# Mutations across an antibody interface with a streptococcal DUF5659 protein

## The starting interface

The target is a DUF5659 domain-containing protein from Streptococcus, possibly one domain of it; the binder is an antibody Fv with a heavy and a light chain. Structures and outcomes alike are computed, not measured: models of each interface are generated, and binding is predicted by scoring them.

Target sequence: MTKEELLAFLESNRSKLKYYTVYLNQKALEQFAIGYFLDSKSNKFLVYEVTERQSLIEIAFFKNEEEAIEEVYDIVKYRCRI

Starting design, heavy and light chains: VH: EVQLVESGGGLVKPGGSLKLSCTASGFTFSSYQMSWVRQTPEKRLEWVAFINQDGDEKYYPDTVKGRFTISRDNAENTLYLQMSSLKSEDTAIYYCARLGFSSMDYWGLGTTLTVSS VL: DIQMTQSPSSLSASLGGRVTITCKASQDVRRFLAWYQHKPGKGPRLLIHYAKVLQPGIPSRFSGSGSGRDYSFSISNLEPEDVATYYCLQYYDGDSFGAGTKLELK

Modelled complex:
């Protein structure tokens, strides 16, 4: 899945995202954020979530951005029951 | 600090009806999806109902579809499960659960439904 | 429906010991797998999510691993408070629980 395909998926399902915000290749500490970014320590893409209390939870590390995109897609699909 | 308190369980005859309630505190209730899960006498856990944040999407397994209705009142921080056409196999401890990003992260203590003649 | 096969159904171990519980899914669940502790009179407690991510406040002697269809959960340095029933849950497609593992101390 490409980044553009994920963006199209998110736009088509915007009403189902409710309070979740999805960040692509960006670290955000906003409550209810889901996303990925290139972690400089590991040189891998980190998929993460941010709690209501703004704690960042590390979910998984991937070598390739496409793998991180696929993981974010799966998380959003589960959380929003799409 | 997160608390979920179920109530409304009891003894009901087959074919009867009962409404369970779950009062939430310690978090922003309207921001979370919610579920009901039951534990059978055999100690199996079974998902029973799901509702999204606004209550505009609801899902049920086939075993309860058409008999159970989940609902919420976000102004009162309360989740409901209306049960009808109850069967002996509905006997269980019913838990309300908050859905975090990572599945159901907080659960109540449960309320017991017994369906018996 | 995704079926979860949890093993063993019961388990007896000594204080300070280590135990391992497994769950096998009927299909790939892509690490959308959680582990719960359940004690009588209480609600289930989330220990681990995403196969290996420890829930905040849970001691590091609890651990999880696995991928695809095969997942493991371990408790090291067993304490009396660990006496409970443990469940896996897949949340990739629907919600399916394992049958549970009752842990006792000998």
């Amino acid at each position: 899945m490409t980044k553009e395909e994920l963006l199209a998926f998110l736009e088509s399902n915007r009403s189902k995202l409710k309070y979740y915000t999805v960040y692509l290749n960006q670290k955000a500490l906003e409550q209810f954020a889901i996303g990925y970014f290139l972690d400089s320590k590991s040189n891998k893409f980190l998929v993460y979530e941010v709690t209501e209390r703004q704690s960042l939870i590390e979910i998984a590390f991937f070598k390739n951005e496409e793998e991180a995109i696929e993981e974010v897609y799966d998380i959003v699909k589960y959380r929003c029951r799409i | 600090e997160v608390q979920l308190v179920e109530s409304g369980g009891g003894l009901v005859k087959p074919g009867g009806s009962l409404k369970l309630s779950c009062t939430a505190s310690g978090f922003t209730f309207s921001s979370y999806q919610m579920s009901w899960v039951r534990q059978t006498p055999e100690k199996r856990l079974e998902w029973v109902a799901f509702i999204n944040q606004d209550g505009d999407e609801k899902y049920y397994p086939d075993t309860v579809k058409g008999r159970f209705t989940i609902s919420r009142d976000n102004a009162e921080n309360t989740l409901y499960l209306q049960m009808s056409s109850l069967k002996s196999e509905d006997t269980a401890i019913y838990y309300c659960a908050r859905l975090g990003f990572s599945s159901m992260d907080y659960w109540g203590l449960g309320t017991t439904l017994t369906v018996s003649s | 429906d995704i079926q979860m096969t949890q093993s063993p159904s019961s388990l007896s171990a000594s204080l300070g010991g280590r135990v391992t519980i497994t769950c096998k899914a009927s299909q790939d669940v892509r690490r959308f797998l959680a582990w719960y502790q359940h004690k009588p009179g209480k609600g289930p407690r989330l220990l681990i999510h995403y196969a290996k991510v420890l829930q905040p406040g849970i001691p590091s002697r609890f651990s999880g691993s696995g991928s695809g269809r095969d997942y493991s959960f371990s408790i090291s340095n067993l304490e009396p408070e660990d006496v409970a029933t443990y469940y896996c849950l897949q949340y990739y497609d629907g919600d399916s629980f394992g049958a549970g593992t009752k842990l006792e101390l000998k």

Residues are numbered sequentially along each chain. In the model, the heavy chain covers the target's Lys16–Tyr20 stretch and the neighboring strands. Heavy Asp54 and Asp56 form salt bridges with target Lys18, heavy Glu57 forms one with target Lys16, and heavy Phe101 sits among target Tyr20, Phe32, Ile34, Glu49, Val50 and Arg79. The light chain lies along an acidic helix, where its Arg30 and Arg31 pair with target Glu70, Glu71 and Asp74. Light Asp95 forms a salt bridge with target Arg81. The starting design is the first working design, and each variant is compared with the working design of the moment.

## The heavy CDR-H2 edge and the light CDR-L1 helix contact

The first variant carries heavy Asp56Ser, in CDR-H2. The aspartate forms a salt bridge with target Lys18. Regarding the target, the Asp56Ser variant is predicted to be a much worse binder than the working design, which stays unchanged. Serine makes only slight contact with Lys18, and contacts from heavy Ser31, Gln53 and Phe101 to the target disappear too. Losing the negative charge may contribute, but the wider changes prevent a firm assignment.

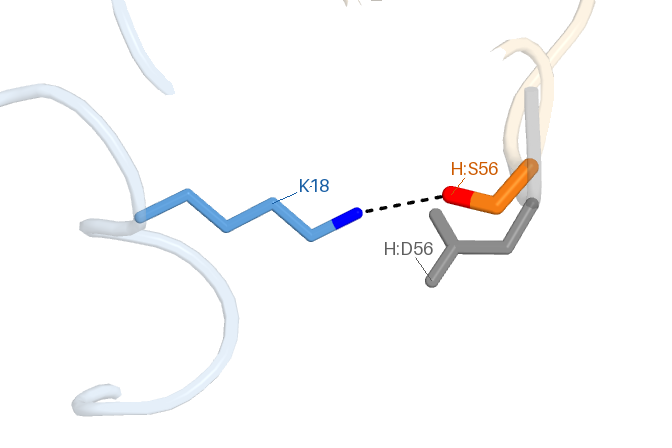
Heavy Asp56Ser beside target Lys18, with the old side chain in gray, the new one in orange and the target in blue. Only one of the repeated predictions is pictured each time, with dashes for its possible hydrogen bonds; the text follows the consensus of the predictions, so the two can differ.

The next mutation is light Phe32Lys, in CDR-L1. The phenylalanine packs against target Asp74 and Ile75. As long as Phe32Lys is included, the binder is expected to outbind the working design, so the mutation is carried forward. The lysine forms salt bridges with target Glu71 and Asp74 while still packing against Asp74. A positive charge probably suits this acidic helix better than an aromatic ring does.

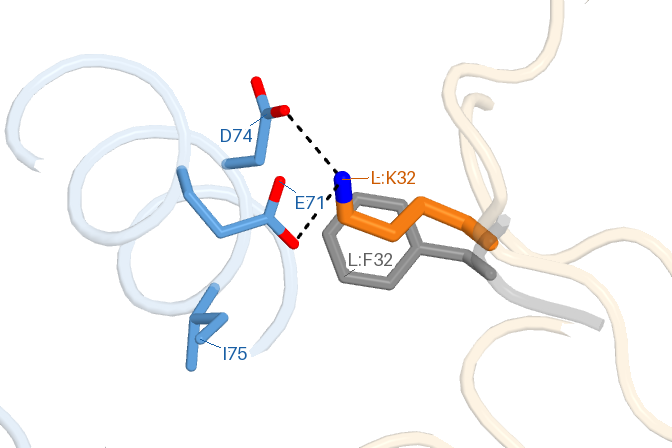
Light Phe32Lys near target Glu71, Asp74 and Ile75.

Heavy Gln53Ala returns to CDR-H2. The glutamine packs against target Lys18 and Tyr19. Heavy Gln53Ala: a worse binder, by prediction, and it is not kept. The alanine has no steady contact with the target. Its side chain is probably too small to replace the lost packing.

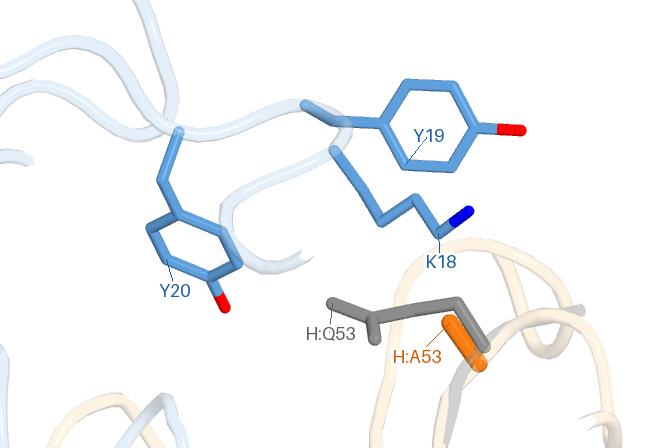
Heavy Gln53Ala with target Lys18, Tyr19 and Tyr20.

## Heavy CDR-H1 and its neighbors

Heavy Gln33Trp lies in CDR-H1. The glutamine side chain hydrogen-bonds to target Arg79, including its backbone. Regarding the target, the Gln33Trp variant is predicted to be about as good a binder as the working design, which is retained. The tryptophan keeps a hydrogen bond to the Arg79 backbone and packs against target Cys80 and Arg81, while light Asp95 loses its hydrogen bond to target Tyr78. The added aromatic packing may simply offset the lost polar contacts.

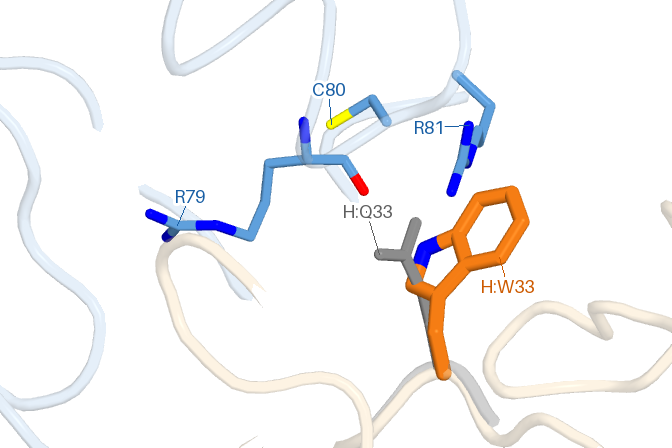
Heavy Gln33Trp with target Arg79, Cys80 and Arg81.

Heavy Ser30Tyr sits in the same loop, where the serine makes only marginal contact with target Tyr19. As long as Ser30Tyr is included, the binder is expected to track the working design closely; the mutation is not carried forward. The tyrosine packs against Tyr19, but neighboring heavy Ser31 loses its own packing there. One contact may therefore be replacing another, although light Tyr50 also shifts its contacts.

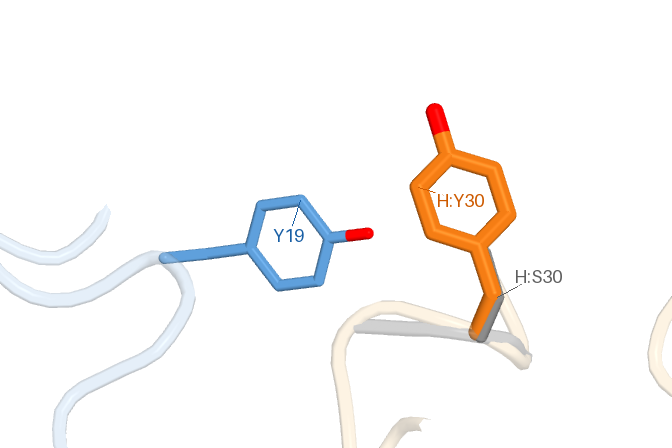
Heavy Ser30Tyr beside target Tyr19.

One position along is heavy Ser31Lys. The serine packs against target Tyr19 and Phe32. Heavy Ser31Lys: a better binder, as modelled, and it joins the working design. The lysine keeps both packing contacts and adds a hydrogen bond to target Gln31. Its longer, polar side chain likely lets it do both.

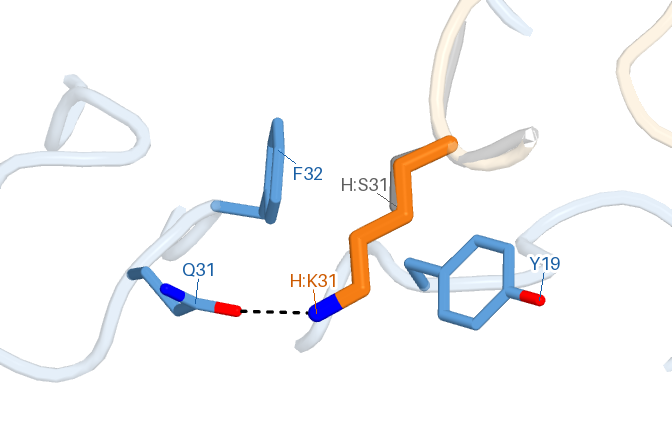
Heavy Ser31Lys with target Tyr19, Gln31 and Phe32.

The following variant combines heavy Lys31Asp with light Asp95Tyr, in CDR-L3. Heavy Lys31 makes the contacts just described; light Asp95 hydrogen-bonds to target Tyr78 and forms a salt bridge with target Arg81. Regarding the target, this double variant is predicted to be a much worse binder than the working design, so neither mutation is kept. Heavy Asp31 lies near target Glu52, a like charge, and light Tyr95 scarcely reaches Arg81. Both changes remove favorable charge or polar contacts, but the pair alone cannot divide the loss between them.

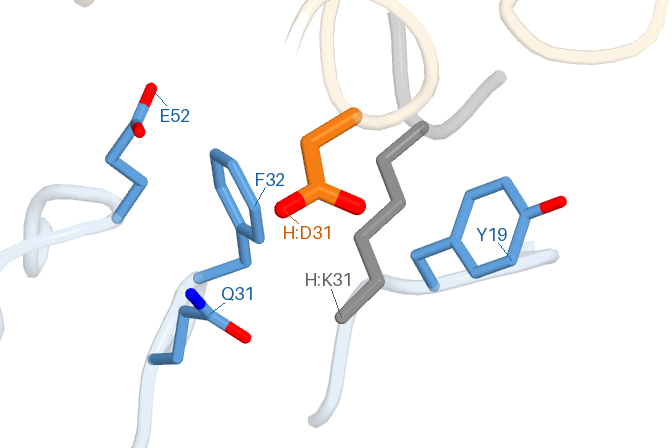
Heavy Lys31Asp with target Tyr19, Gln31, Phe32 and Glu52.

## Light CDR-L2 and the heavy loops

Light Tyr50Arg is in CDR-L2. The tyrosine packs against target Ile59, Ala60 and Glu71 and hydrogen-bonds to Glu71. As long as Tyr50Arg is included, the binder is expected to track the working design closely, and the tyrosine stays. The arginine still packs against Ile59 and Ala60 and forms a salt bridge with Glu71. The new charge pair may do little more than stand in for the old hydrogen bond.

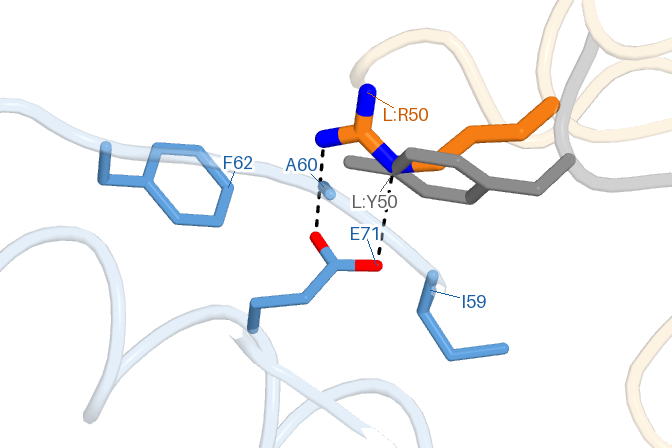
Light Tyr50Arg with target Ile59, Ala60, Phe62 and Glu71.

Heavy Asp54Arg, in CDR-H2, is combined with heavy Ser103Glu, in CDR-H3. The aspartate forms a salt bridge with target Lys18, whereas Ser103 just grazes target Tyr78. Heavy Asp54Arg with Ser103Glu: a much worse binder, by prediction, and neither change is adopted. The model does not place either new side chain reliably, so there are no dependable contacts to interpret. Setting a positive charge near Lys18 is a plausible problem, but the share of each mutation is unknown.

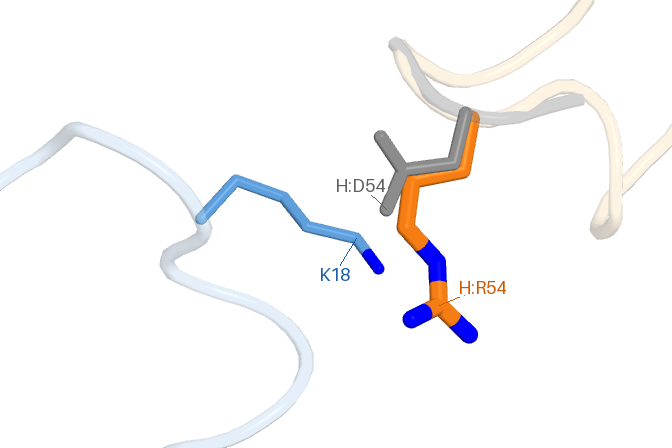
Heavy Asp54Arg laid onto the earlier design's pose, with target Lys18.

Heavy Lys31Asp now appears alone, replacing the lysine that packs against target Tyr19 and Phe32 and hydrogen-bonds to Gln31. Regarding the target, the Lys31Asp variant is predicted to be a worse binder than the working design, which keeps its lysine. The aspartate packs only against Phe32 and again lies near Glu52, where charge repulsion is a likely cost. This drop is smaller than that of the earlier pair, which suggests that light Asp95Tyr also did harm there.

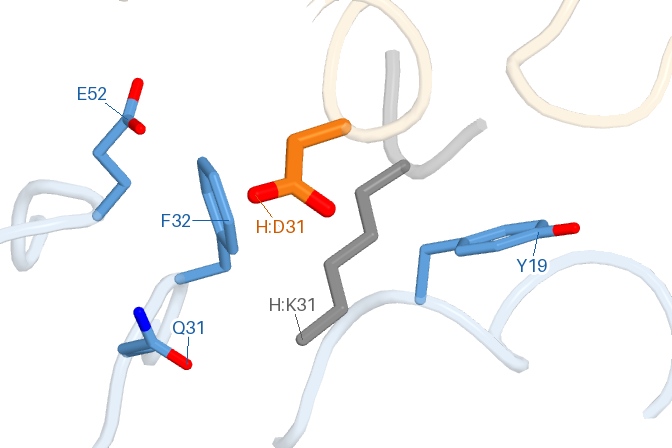
Heavy Lys31Asp as a single mutation, with target Tyr19, Gln31, Phe32 and Glu52.

Heavy Ser30Gly removes a side chain that has only a marginal contact with target Tyr19. As long as Ser30Gly is included, the binder is expected to track the working design closely; serine remains. The glycine's contact is equally marginal. With so little touching the target before or after, a small effect is unsurprising.

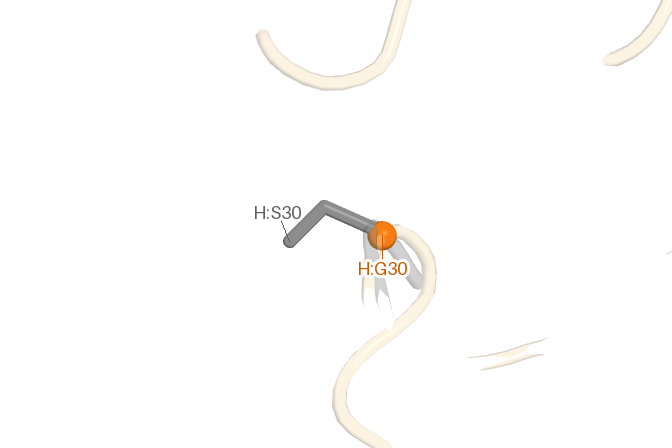
Heavy Ser30Gly, with no target residue close enough to be drawn.

## Light CDR-L3 and the heavy-chain lysine contacts

Light Tyr91Arg is in CDR-L3, where the tyrosine packs against target Tyr78. Light Tyr91Arg: a worse binder, as modelled, and it is set aside. The arginine lies near target Arg79 and Arg81, and like charges there probably count against it. Light Tyr92 gains packing against Tyr78, but light Asp95 loses its hydrogen bond to the same residue.

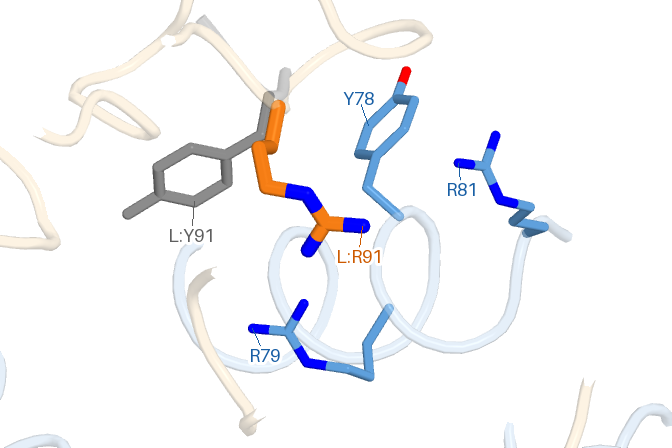
Light Tyr91Arg with target Tyr78, Arg79 and Arg81.

The next variant joins heavy Ser30Tyr, in CDR-H1, to heavy Glu57Asp, in CDR-H2. Ser30 only brushes target Tyr19; Glu57 forms a salt bridge with target Lys16. Regarding the target, this double variant is predicted to be a better binder than the working design, and both mutations are carried forward. Tyr30 packs against Tyr19, Asp57 preserves the salt bridge, and heavy Gln33 gains a hydrogen bond to target Tyr20. Added aromatic packing may help, but Ser30Tyr made little difference before Lys31 was present, and Glu57Asp is not tested alone, so the gain belongs to the pair.

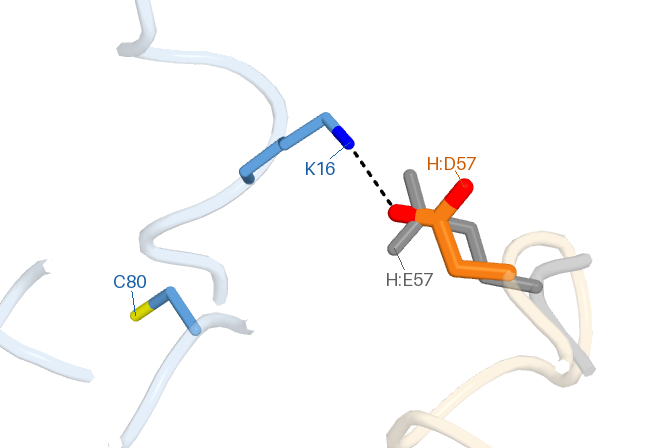
Heavy Glu57Asp with target Lys16 and Cys80.

Heavy Asp56Val revisits the salt bridge to target Lys18. As long as Asp56Val is included, the binder is expected to track the working design closely, and the aspartate is retained. The valine makes no steady contact with the target. The lost charge pair thus has no clear predicted cost here, so it cannot by itself explain the large drop seen with serine in the starting design.

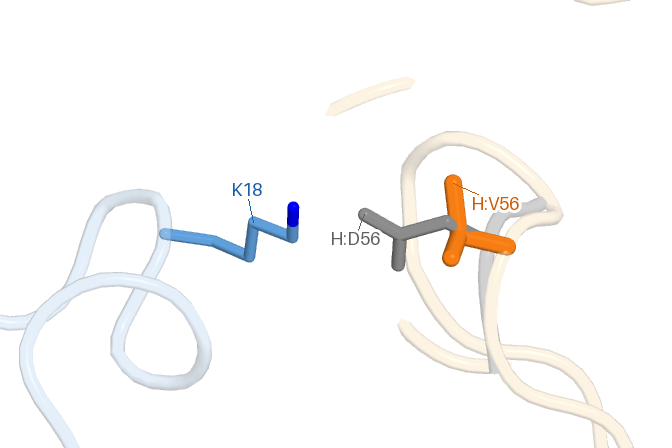
Heavy Asp56Val beside target Lys18.

## Light CDR-L2 and paired positions

Light Val53Tyr changes a CDR-L2 residue that lightly touches target Glu58 and Ile59. Light Val53Tyr: no clear change in binding, by prediction, and the valine stays. The tyrosine packs against target Ala60. That larger contact may be too peripheral to matter much.

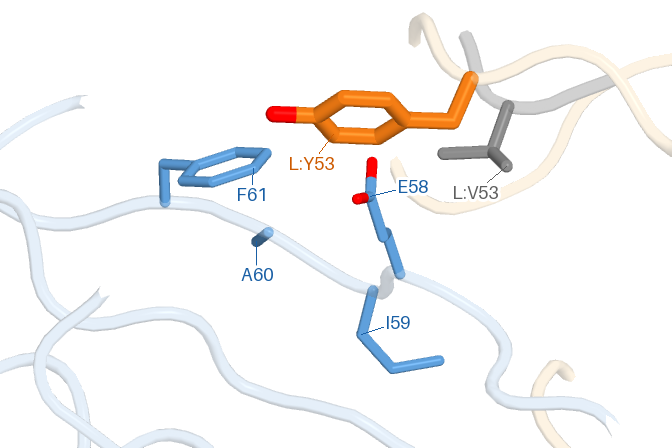
Light Val53Tyr with target Glu58, Ile59, Ala60 and Phe61.

Heavy Tyr32Asp and light Lys32His come together. Heavy Tyr32 packs against target Phe32 and Glu52 and hydrogen-bonds to Glu52; light Lys32 forms salt bridges with target Glu71 and Asp74. Regarding the target, this double variant is predicted to be a worse binder than the working design, and neither mutation is kept. Heavy Asp32 lies near the like-charged Glu52, while light His32 keeps only packing against Asp74. Both sites probably become less favorable in charge, but their separate costs are unknown.

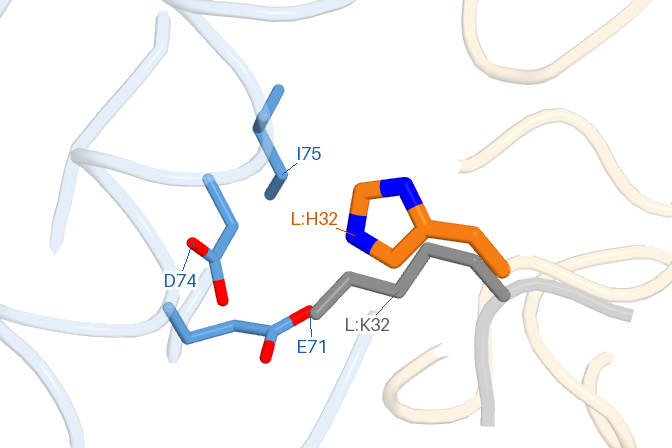
Light Lys32His with target Glu71, Asp74 and Ile75.

Heavy Tyr32Val is paired with heavy Asp54His. Tyr32 has the Phe32 and Glu52 contacts just described, and Asp54 forms a salt bridge with target Lys18. As long as both mutations are included, the binder is expected to track the working design closely; neither is adopted. Val32 has no steady target contact, whereas His54 packs against and hydrogen-bonds to target Tyr19. The histidine's new contacts may compensate for what is lost, though the pair cannot show this.

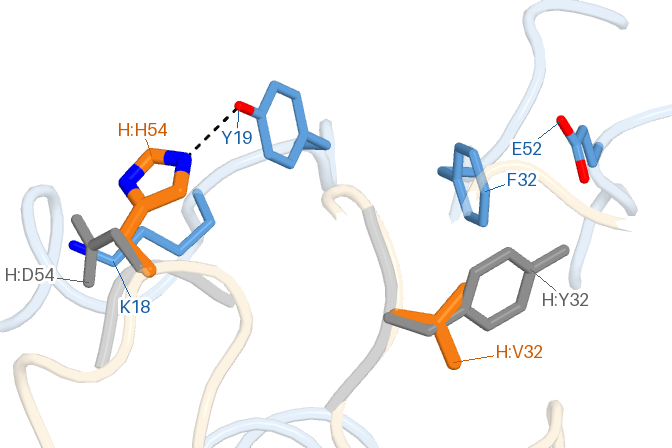
Heavy Tyr32Val and Asp54His with target Lys18, Tyr19, Phe32 and Glu52.

## The final design and what this target wants

The overall best is the working design with heavy Ser30Tyr, Ser31Lys and Glu57Asp and light Phe32Lys. It is predicted to bind much better than the starting design.

Final design, heavy and light chains: VH: EVQLVESGGGLVKPGGSLKLSCTASGFTFYKYQMSWVRQTPEKRLEWVAFINQDGDDKYYPDTVKGRFTISRDNAENTLYLQMSSLKSEDTAIYYCARLGFSSMDYWGLGTTLTVSS VL: DIQMTQSPSSLSASLGGRVTITCKASQDVRRKLAWYQHKPGKGPRLLIHYAKVLQPGIPSRFSGSGSGRDYSFSISNLEPEDVATYYCLQYYDGDSFGAGTKLELK

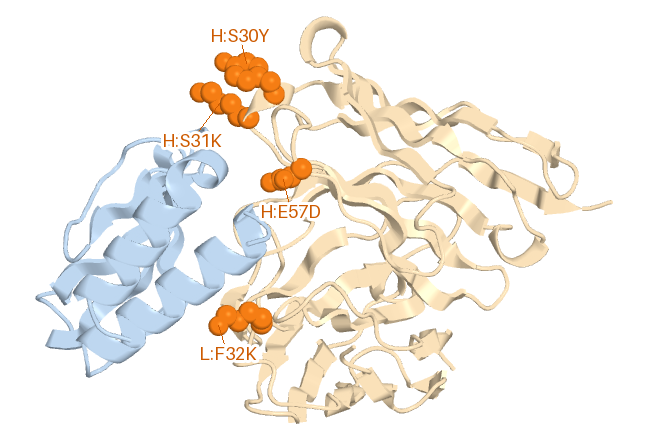
The whole final complex, with the target in pale blue, the binder in pale orange and the side chains that differ from the start as orange spheres.

The predictions favor a binder that matches the target's charges and keeps its packing contacts. Against the acidic helix at Glu71 and Asp74, light position 32 favors lysine over phenylalanine; histidine is less promising, though it was tested only in a pair. Near target Tyr19, Gln31 and Phe32, heavy position 31 favors a long, positively charged side chain that can also pack. Aspartate is unfavorable there, close to target Glu52.

Heavy position 53 favors glutamine over alanine, and light position 91 favors tyrosine over arginine, which would sit near target Arg79 and Arg81. Light Asp95 is worth keeping for its contacts with Tyr78 and Arg81, though the evidence against tyrosine there is indirect. Heavy Tyr30 and Asp57 are favored as a pair, without separate credit.

Beside target Lys18, the picture is less settled. At heavy position 56, serine is strongly disfavored in the starting design, yet valine is tolerated later. At heavy position 54, arginine appears only in a poor pair and histidine in a neutral one. Aspartate is the cautious choice at both. Heavy position 32 is similarly unresolved: aspartate occurs in a worse pair, valine in a neutral one.

Heavy Gln33 and light Tyr50 and Val53 tolerate the substitutions tried, so new contacts there need not improve predicted binding. Above all, the predictions advise against placing acidic side chains near Glu52 or basic ones near Arg79 and Arg81.